# Designing a minibinder against Snaclec B2

The target is Snaclec B2 from Macrovipera lebetinus: LNCASGWSGYDQHCYKVFDKPKSWADAEKFCKKQTSGGHLVSFHSSEETDFVVKLVSQTLESQILWMGLSKVWNQCDWGWSNGAKLKYKAWAEESYCVYFSSTKKGWRSRACRLLGHFVCKSPA

The starting binder has 64 residues: SKELLEALKKRIEEAEKSGKLTKKQIEAFKEFAKMIEANKLSDESIAEVVNLLLKQIDYPESQN

A model of the two together, with the target as the first chain:
């Protein structure tokens, strides 16, 4: 696999763990800036999940990891938000995003604004 | 659980047929359902994620 320096390859994709926590939106934006086609990690099989968990354990202890959707879902549209018309009212109803909990070893949800660690995933 | 995942899939189809959600939203929900199914999650994880997605389908007023 042809991954940039510091990135790890698995099944035609490249992955990198980042240890500075960010909100979901900032993490997704960061991944897009890191590499062409970059997004927050998504898990398309339990085998991929195992690989990413092992990769994270080499860098971080027990952590929560923000999860991206597929590349077709490239922003958090499923959280509640009304950009132009109801912005201040929208913050009163929390938008929730999905994360992987290494301690619970499962998918959980929490407010998208909160900080969490993350892994960026891109095509190789 | 399996029952919740099947209920989610059915609700996505109903939303698609009714035009309640955009094509992009429908595609994203279908992708989520596929990922949930592919990861063989615990009942607890399925319930948490599916219930979150059902709320989004029922209250789709947000946009950017």
């Amino acid at each position: 696999l042809n991954c940039a320096s510091g990135w790890s390859g698995y099944d035609q994709h490249c992955y990198k763990v980042f240890d500075k926590p960010k909100s979901w939106a900032d993490a997704e934006k960061f991944c897009k800036k890191q590499t062409s086609g970059g997004h927050l990690v998504s898990f398309h099989s339990s085998e991929e999940t195992d690989f990413v968990v092992k990769l994270v354990s080499q860098t971080l202890e027990s952590q929560i990891l923000w999860m991206g959707l597929s590349k077709v879902w490239n922003q958090c549209d499923w959280g509640w938000s009304n950009g132009a018309k109801l912005k201040y009212k929208a913050w009163a109803e929390e938008s929730y995003c999905v994360y992987f909990s290494s301690t619970k070893k499962g998918w959980r949800s929490r407010a998208c604004r909160l900080l969490g660690h993350f892994v960026c995933k891109s095509p190789a | 659980s399996k029952e919740l995942l099947e209920a989610l899939k059915k609700r996505i189809e109903e939303a698609e047929k009714s035009g309640k959600l955009t094509k992009k939203q429908i595609e994203a929900f279908k992708e989520f359902a596929k990922m949930i199914e592919a990861n063989k999650l615990s009942d607890e994880s399925i319930a948490e994620v599916v219930n979150l997605l059902l709320k989004q389908i029922d209250y789709p007023e947000s946009q950017n």

The site includes target loop residues F43, H44 and L69 and a strand running through W107, R108 and S109. The binder meets them with its second and third helices and the loop between. All structures and binding outcomes here come from computation rather than measurement. Each variant is made from, and compared with, the incumbent, the best design so far.

1. What verdict would you give S45→I for binding the target? Unfavourable; predicted binding goes down. In the binder's third helix, S45 rests against target W107 and hydrogen-bonds to its backbone and to R108. Isoleucine is bulkier and has no hydroxyl, which may explain the loss, though the variant cannot be placed reliably.

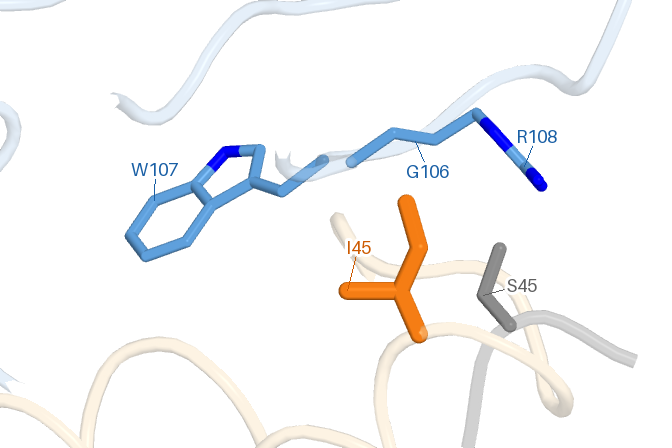
S45→I is shown with the old side chain in gray, the new one in orange, and target G106, W107 and R108 in blue. Dashes in these pictures mark polar contacts in a single prediction; some don't hold up in repeat predictions, and the text doesn't count them.

2. Should the variant with K24→M, N39→R, E61→L and S62→L bind worse than the incumbent? Yes, it is predicted to bind worse. Binder loop residue N39 hydrogen-bonds to target T49 and the F43 backbone, whereas the other changed residues make little or no contact. A long arginine may not fit there, but the new pose is uncertain and no change is isolated.

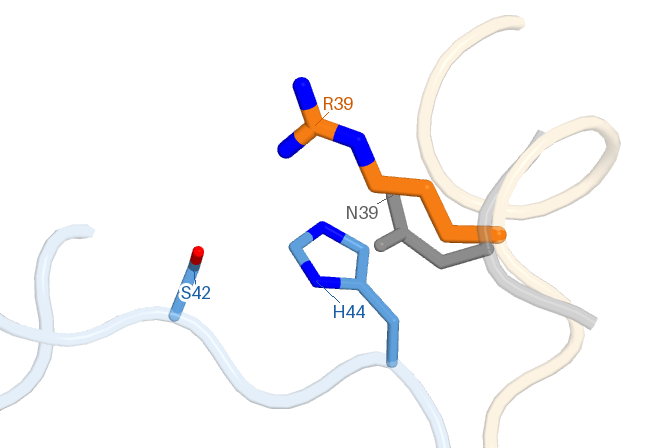
N39→R appears with target S42 and H44, the old binder laid onto the new pose.

3. With K24→E, M35→Q, A47→K and S62→A, would the complex be more or less stable? About equally stable, as modelled. Of these binder residues, only M35 in the second helix is well engaged, lying against target F43, H44 and L69. Glutamine offers similar length with a polar tip, but its contacts here are unresolved. The starting design remains the incumbent.

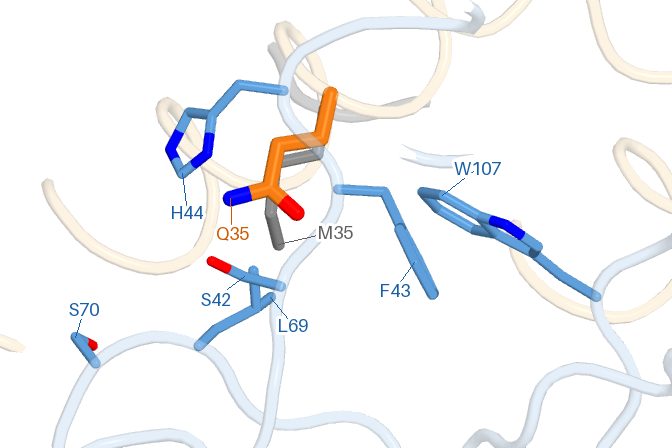
M35→Q is shown among target F43, H44, L69 and W107.

4. Does E48→Y disrupt association with the target? Yes, predicted association weakens. From the binder's third helix, E48 lies against target R108 and hydrogen-bonds to the side chain and backbone of S109. A bulky, neutral tyrosine probably cannot reproduce the carboxylate's bonds, although its placement is unclear.

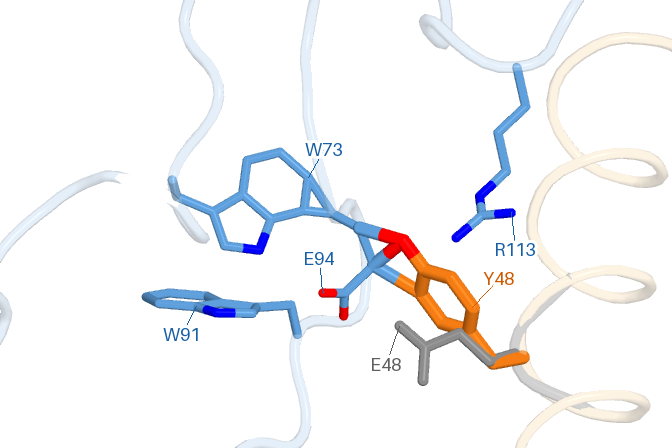
E48→Y appears with target W73, W91, E94 and R113, the old binder overlaid on the new pose.

5. Do E31→D, M35→Q and A38→G impair binding? No, they slightly improve predicted binding, and this variant becomes the incumbent. All lie in the binder's second helix. D31 hydrogen-bonds to target H44, which E31 only grazes. Q35 stays against target F43 and H44 and adds a bond to the F43 backbone. G38 forms a backbone-to-backbone bond with target S46, which alanine merely brushes. The pose shifts, and binder K40 also gains a backbone hydrogen bond with S46. Better polar pairing plausibly helps, but no single change can take the credit.

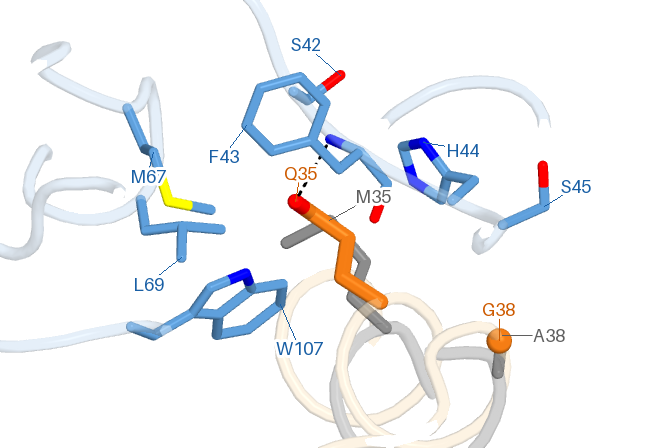
M35→Q and A38→G are shown with target S42, F43, H44, S45 and L69.

6. Should K34→S go into an affinity-maturation round? Probably not; it seems to undermine predicted binding. K34, in the binder's second helix, has no lasting target contact, and serine only skims target H44. Contacts appear elsewhere, including binder K55 against target W73, so the interface does not explain the likely decline.

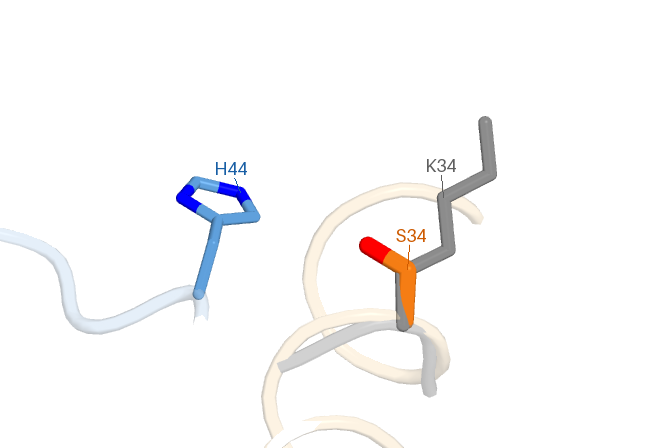
K34→S is shown beside target H44.

7. How would you judge K24→E, E27→A, F32→A and K34→S together? Favourable; predicted binding goes up, and all four are carried forward. In the binder's second helix, A32 keeps the contact that F32 makes with target L69, while Q35 gains a hydrogen bond to the target's G68 backbone. Positions 24 and 27 have no steady contact before or after, and S34 just reaches target H44. Removing the phenyl ring may let the helix settle, though that change is never tested alone.

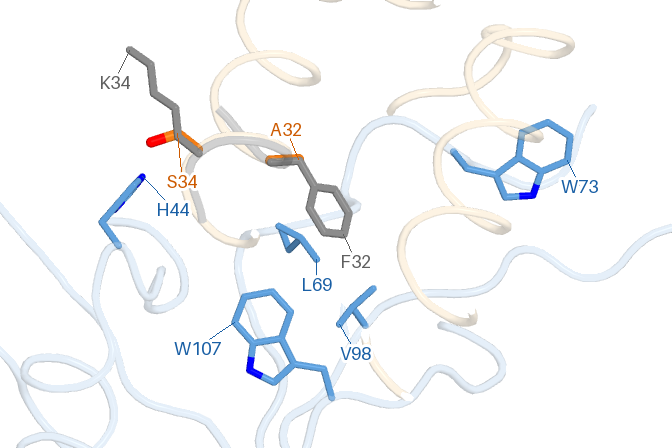
F32→A and K34→S appear with target H44, L69, W73, V98 and W107.

8. Should the I46→M variant bind worse than the incumbent? No, it is expected to bind better, and it takes over as incumbent. Neither side chain at this third-helix position steadily touches the target, and binder K40 loses its bond with target S46. The contacts do not account for the gain; flexible methionine might alter packing within the binder.

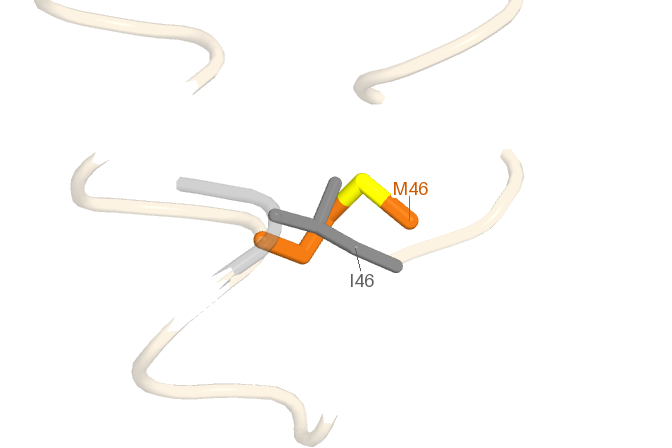
I46→M is shown with no target residue close enough to draw.

9. If A28→S, F29→L, Q35→K and N64→Q went in, would the complex be more or less stable? Far less stable, by prediction. In the binder's second helix, A28 and F29 meet target V72 and W73 respectively, and Q35 bonds to the target backbone at F43 and G68. Terminal N64 is peripheral. No dependable pose emerges, but poorer hydrophobic packing and the loss of glutamine's amide could both contribute.

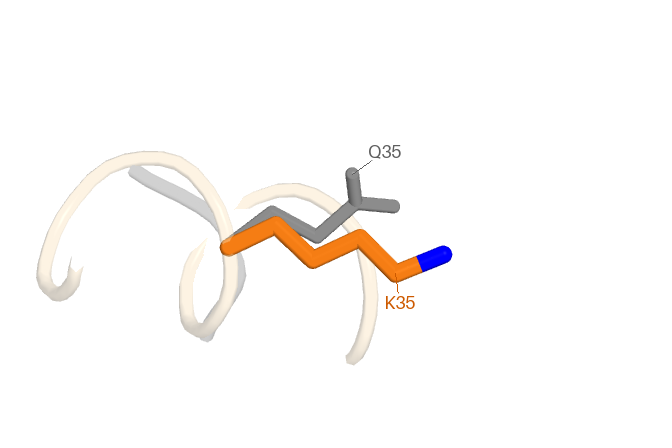
Q35→K is shown with the old binder laid onto the new pose and no target residue within drawing range.

10. Do E24→K, N39→Q, Q56→K and S62→K disrupt association? Yes, modelled association is severely disrupted. The binder's N39 bonds to target T49 and the backbones of F43 and S46, while third-helix Q56 leans on target W73. Positions 24 and 62 make only glancing contact. Glutamine at 39, like arginine earlier, may be too long, but the pose is unreliable and the other changes may share the blame.

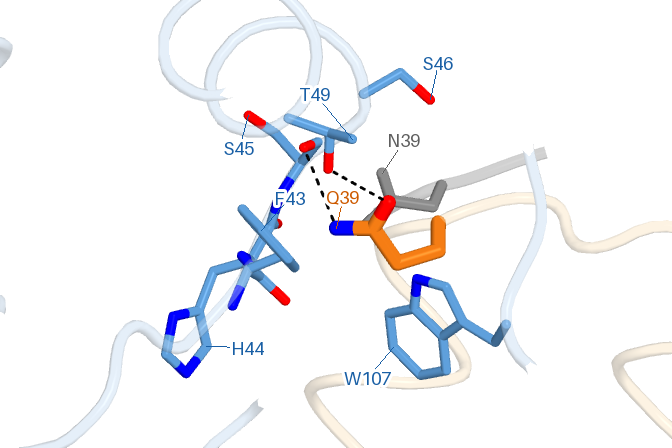
N39→Q is shown among target F43, S45, S46, T49 and W107.

11. Does S62→A impair binding? Yes, computed binding is impaired. In the binder's tail, S62 grazes target K89, whereas alanine settles against target Q75 and C76. Binder E24 also gains a salt bridge with target K71, and Q56 and Y59 gain hydrogen bonds. These additions leave the decline unexplained: more contacts need not mean a better design.

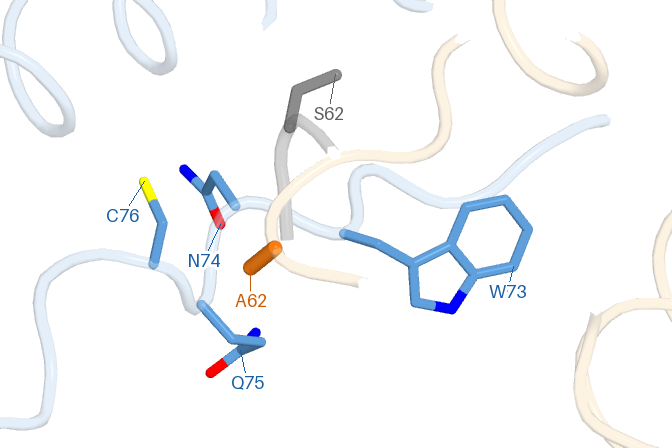
S62→A appears with target W73, N74, Q75 and C76, the old binder overlaid on the new pose.

12. Should Q35→E go into an affinity-maturation round? No; it greatly undermines predicted binding. Binder Q35 nestles among target S42, F43, H44 and L69 and bonds to the F43 and G68 backbones. Glutamate has nearly the same shape but is charged and cannot donate hydrogen bonds. Its placement is uncertain, yet this lone change suggests that the pocket prefers a neutral side chain.

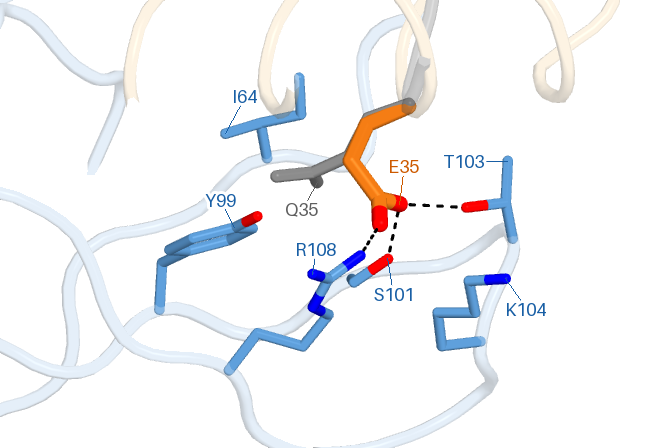
Q35→E appears with target Y99, S101, K104 and R108, the old binder laid onto the new pose.

13. What is your verdict on D31→K, Q35→E, E44→G and Q56→K? Strongly unfavourable; predicted binding falls sharply. In the incumbent, D31 bonds to target H44, third-helix E44 forms a salt bridge with target R108, and Q56 touches target W73. Glycine cannot keep that bridge, and the variant has no trustworthy pose. Since Q35→E causes a large drop alone, the cost of the others is unknown.

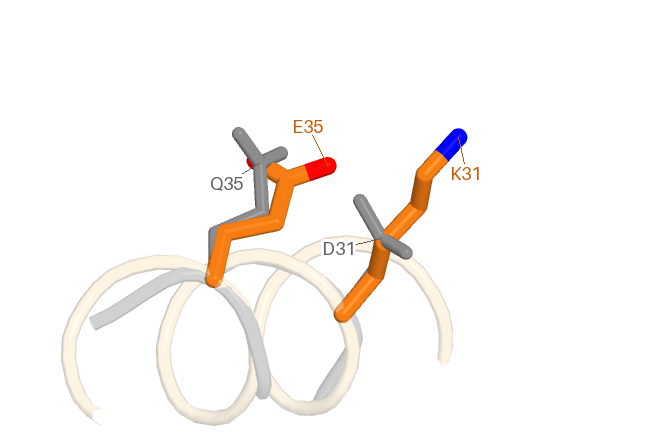
Q35→E and D31→K are shown with the old binder overlaid on the new pose and no target residue near enough to draw.

14. Should the variant with L41→K, V49→I, L52→F and S62→K bind worse than the incumbent? Yes, it is predicted to bind far worse. Binder loop residue L41 and third-helix V49 cover target W107, with V49 also meeting V98. Binder L52 rests on target Y96, and S62 is marginal. Added charge and bulk may spoil this hydrophobic patch, though the new contacts are unresolved and the effects cannot be separated.

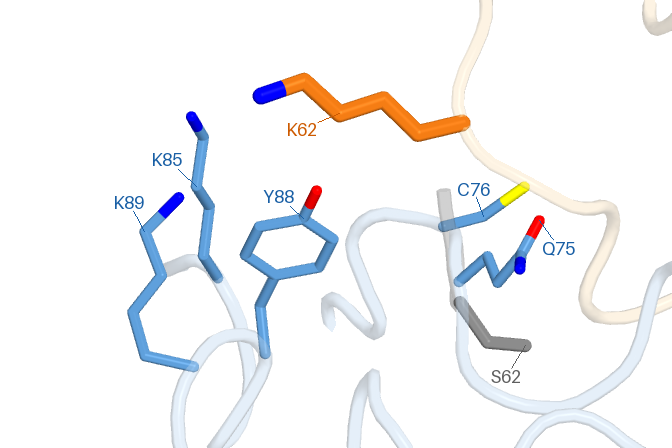
S62→K appears with target Q75, C76, K85, Y88 and K89, the old binder laid onto the new pose.

The best design overall is variant 8, which carries K24→E, E27→A, E31→D, F32→A, K34→S, M35→Q, A38→G and I46→M. It is predicted to bind far better than the start, with moderate confidence in its modelled interface.

Its sequence is: SKELLEALKKRIEEAEKSGKLTKEQIAAFKDAASQIEGNKLSDESMAEVVNLLLKQIDYPESQN

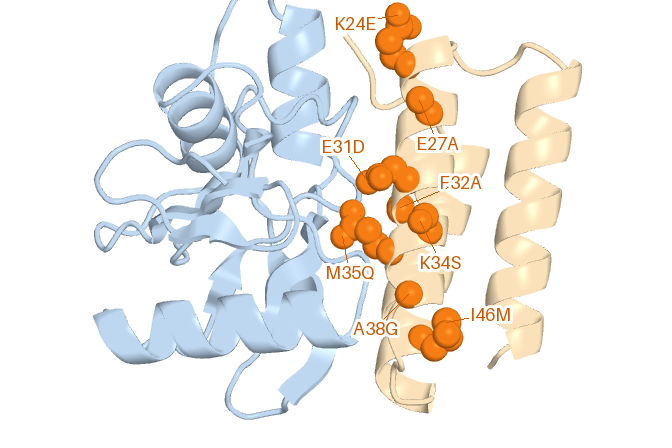
The whole final complex shows the target in pale blue, the binder in pale orange, and side chains that differ from the start as orange spheres.

The predictions favour a binder that meets the target backbone around F43, S46 and G68 with neutral amides, Q35 and N39. Along the target's W107–S109 strand they favour a small hydroxyl at binder position 45 and a carboxylate at 48, with E44 also pairing with target R108. Aliphatic binder residues I36, L41, V49 and L52 cover target W107, V98 and Y96, while A28 and F29 meet target V72 and W73. Binder M46 helps without steady contact, and D31, A32 and G38 are supported only as parts of groups.

The clearest things to avoid are glutamate at binder position 35, bulky replacements at 45 and 48, and alanine alone at 62. Grouped changes also argue, less directly, against lysine at 35, longer side chains at 39, and added charge or bulk in the hydrophobic patch.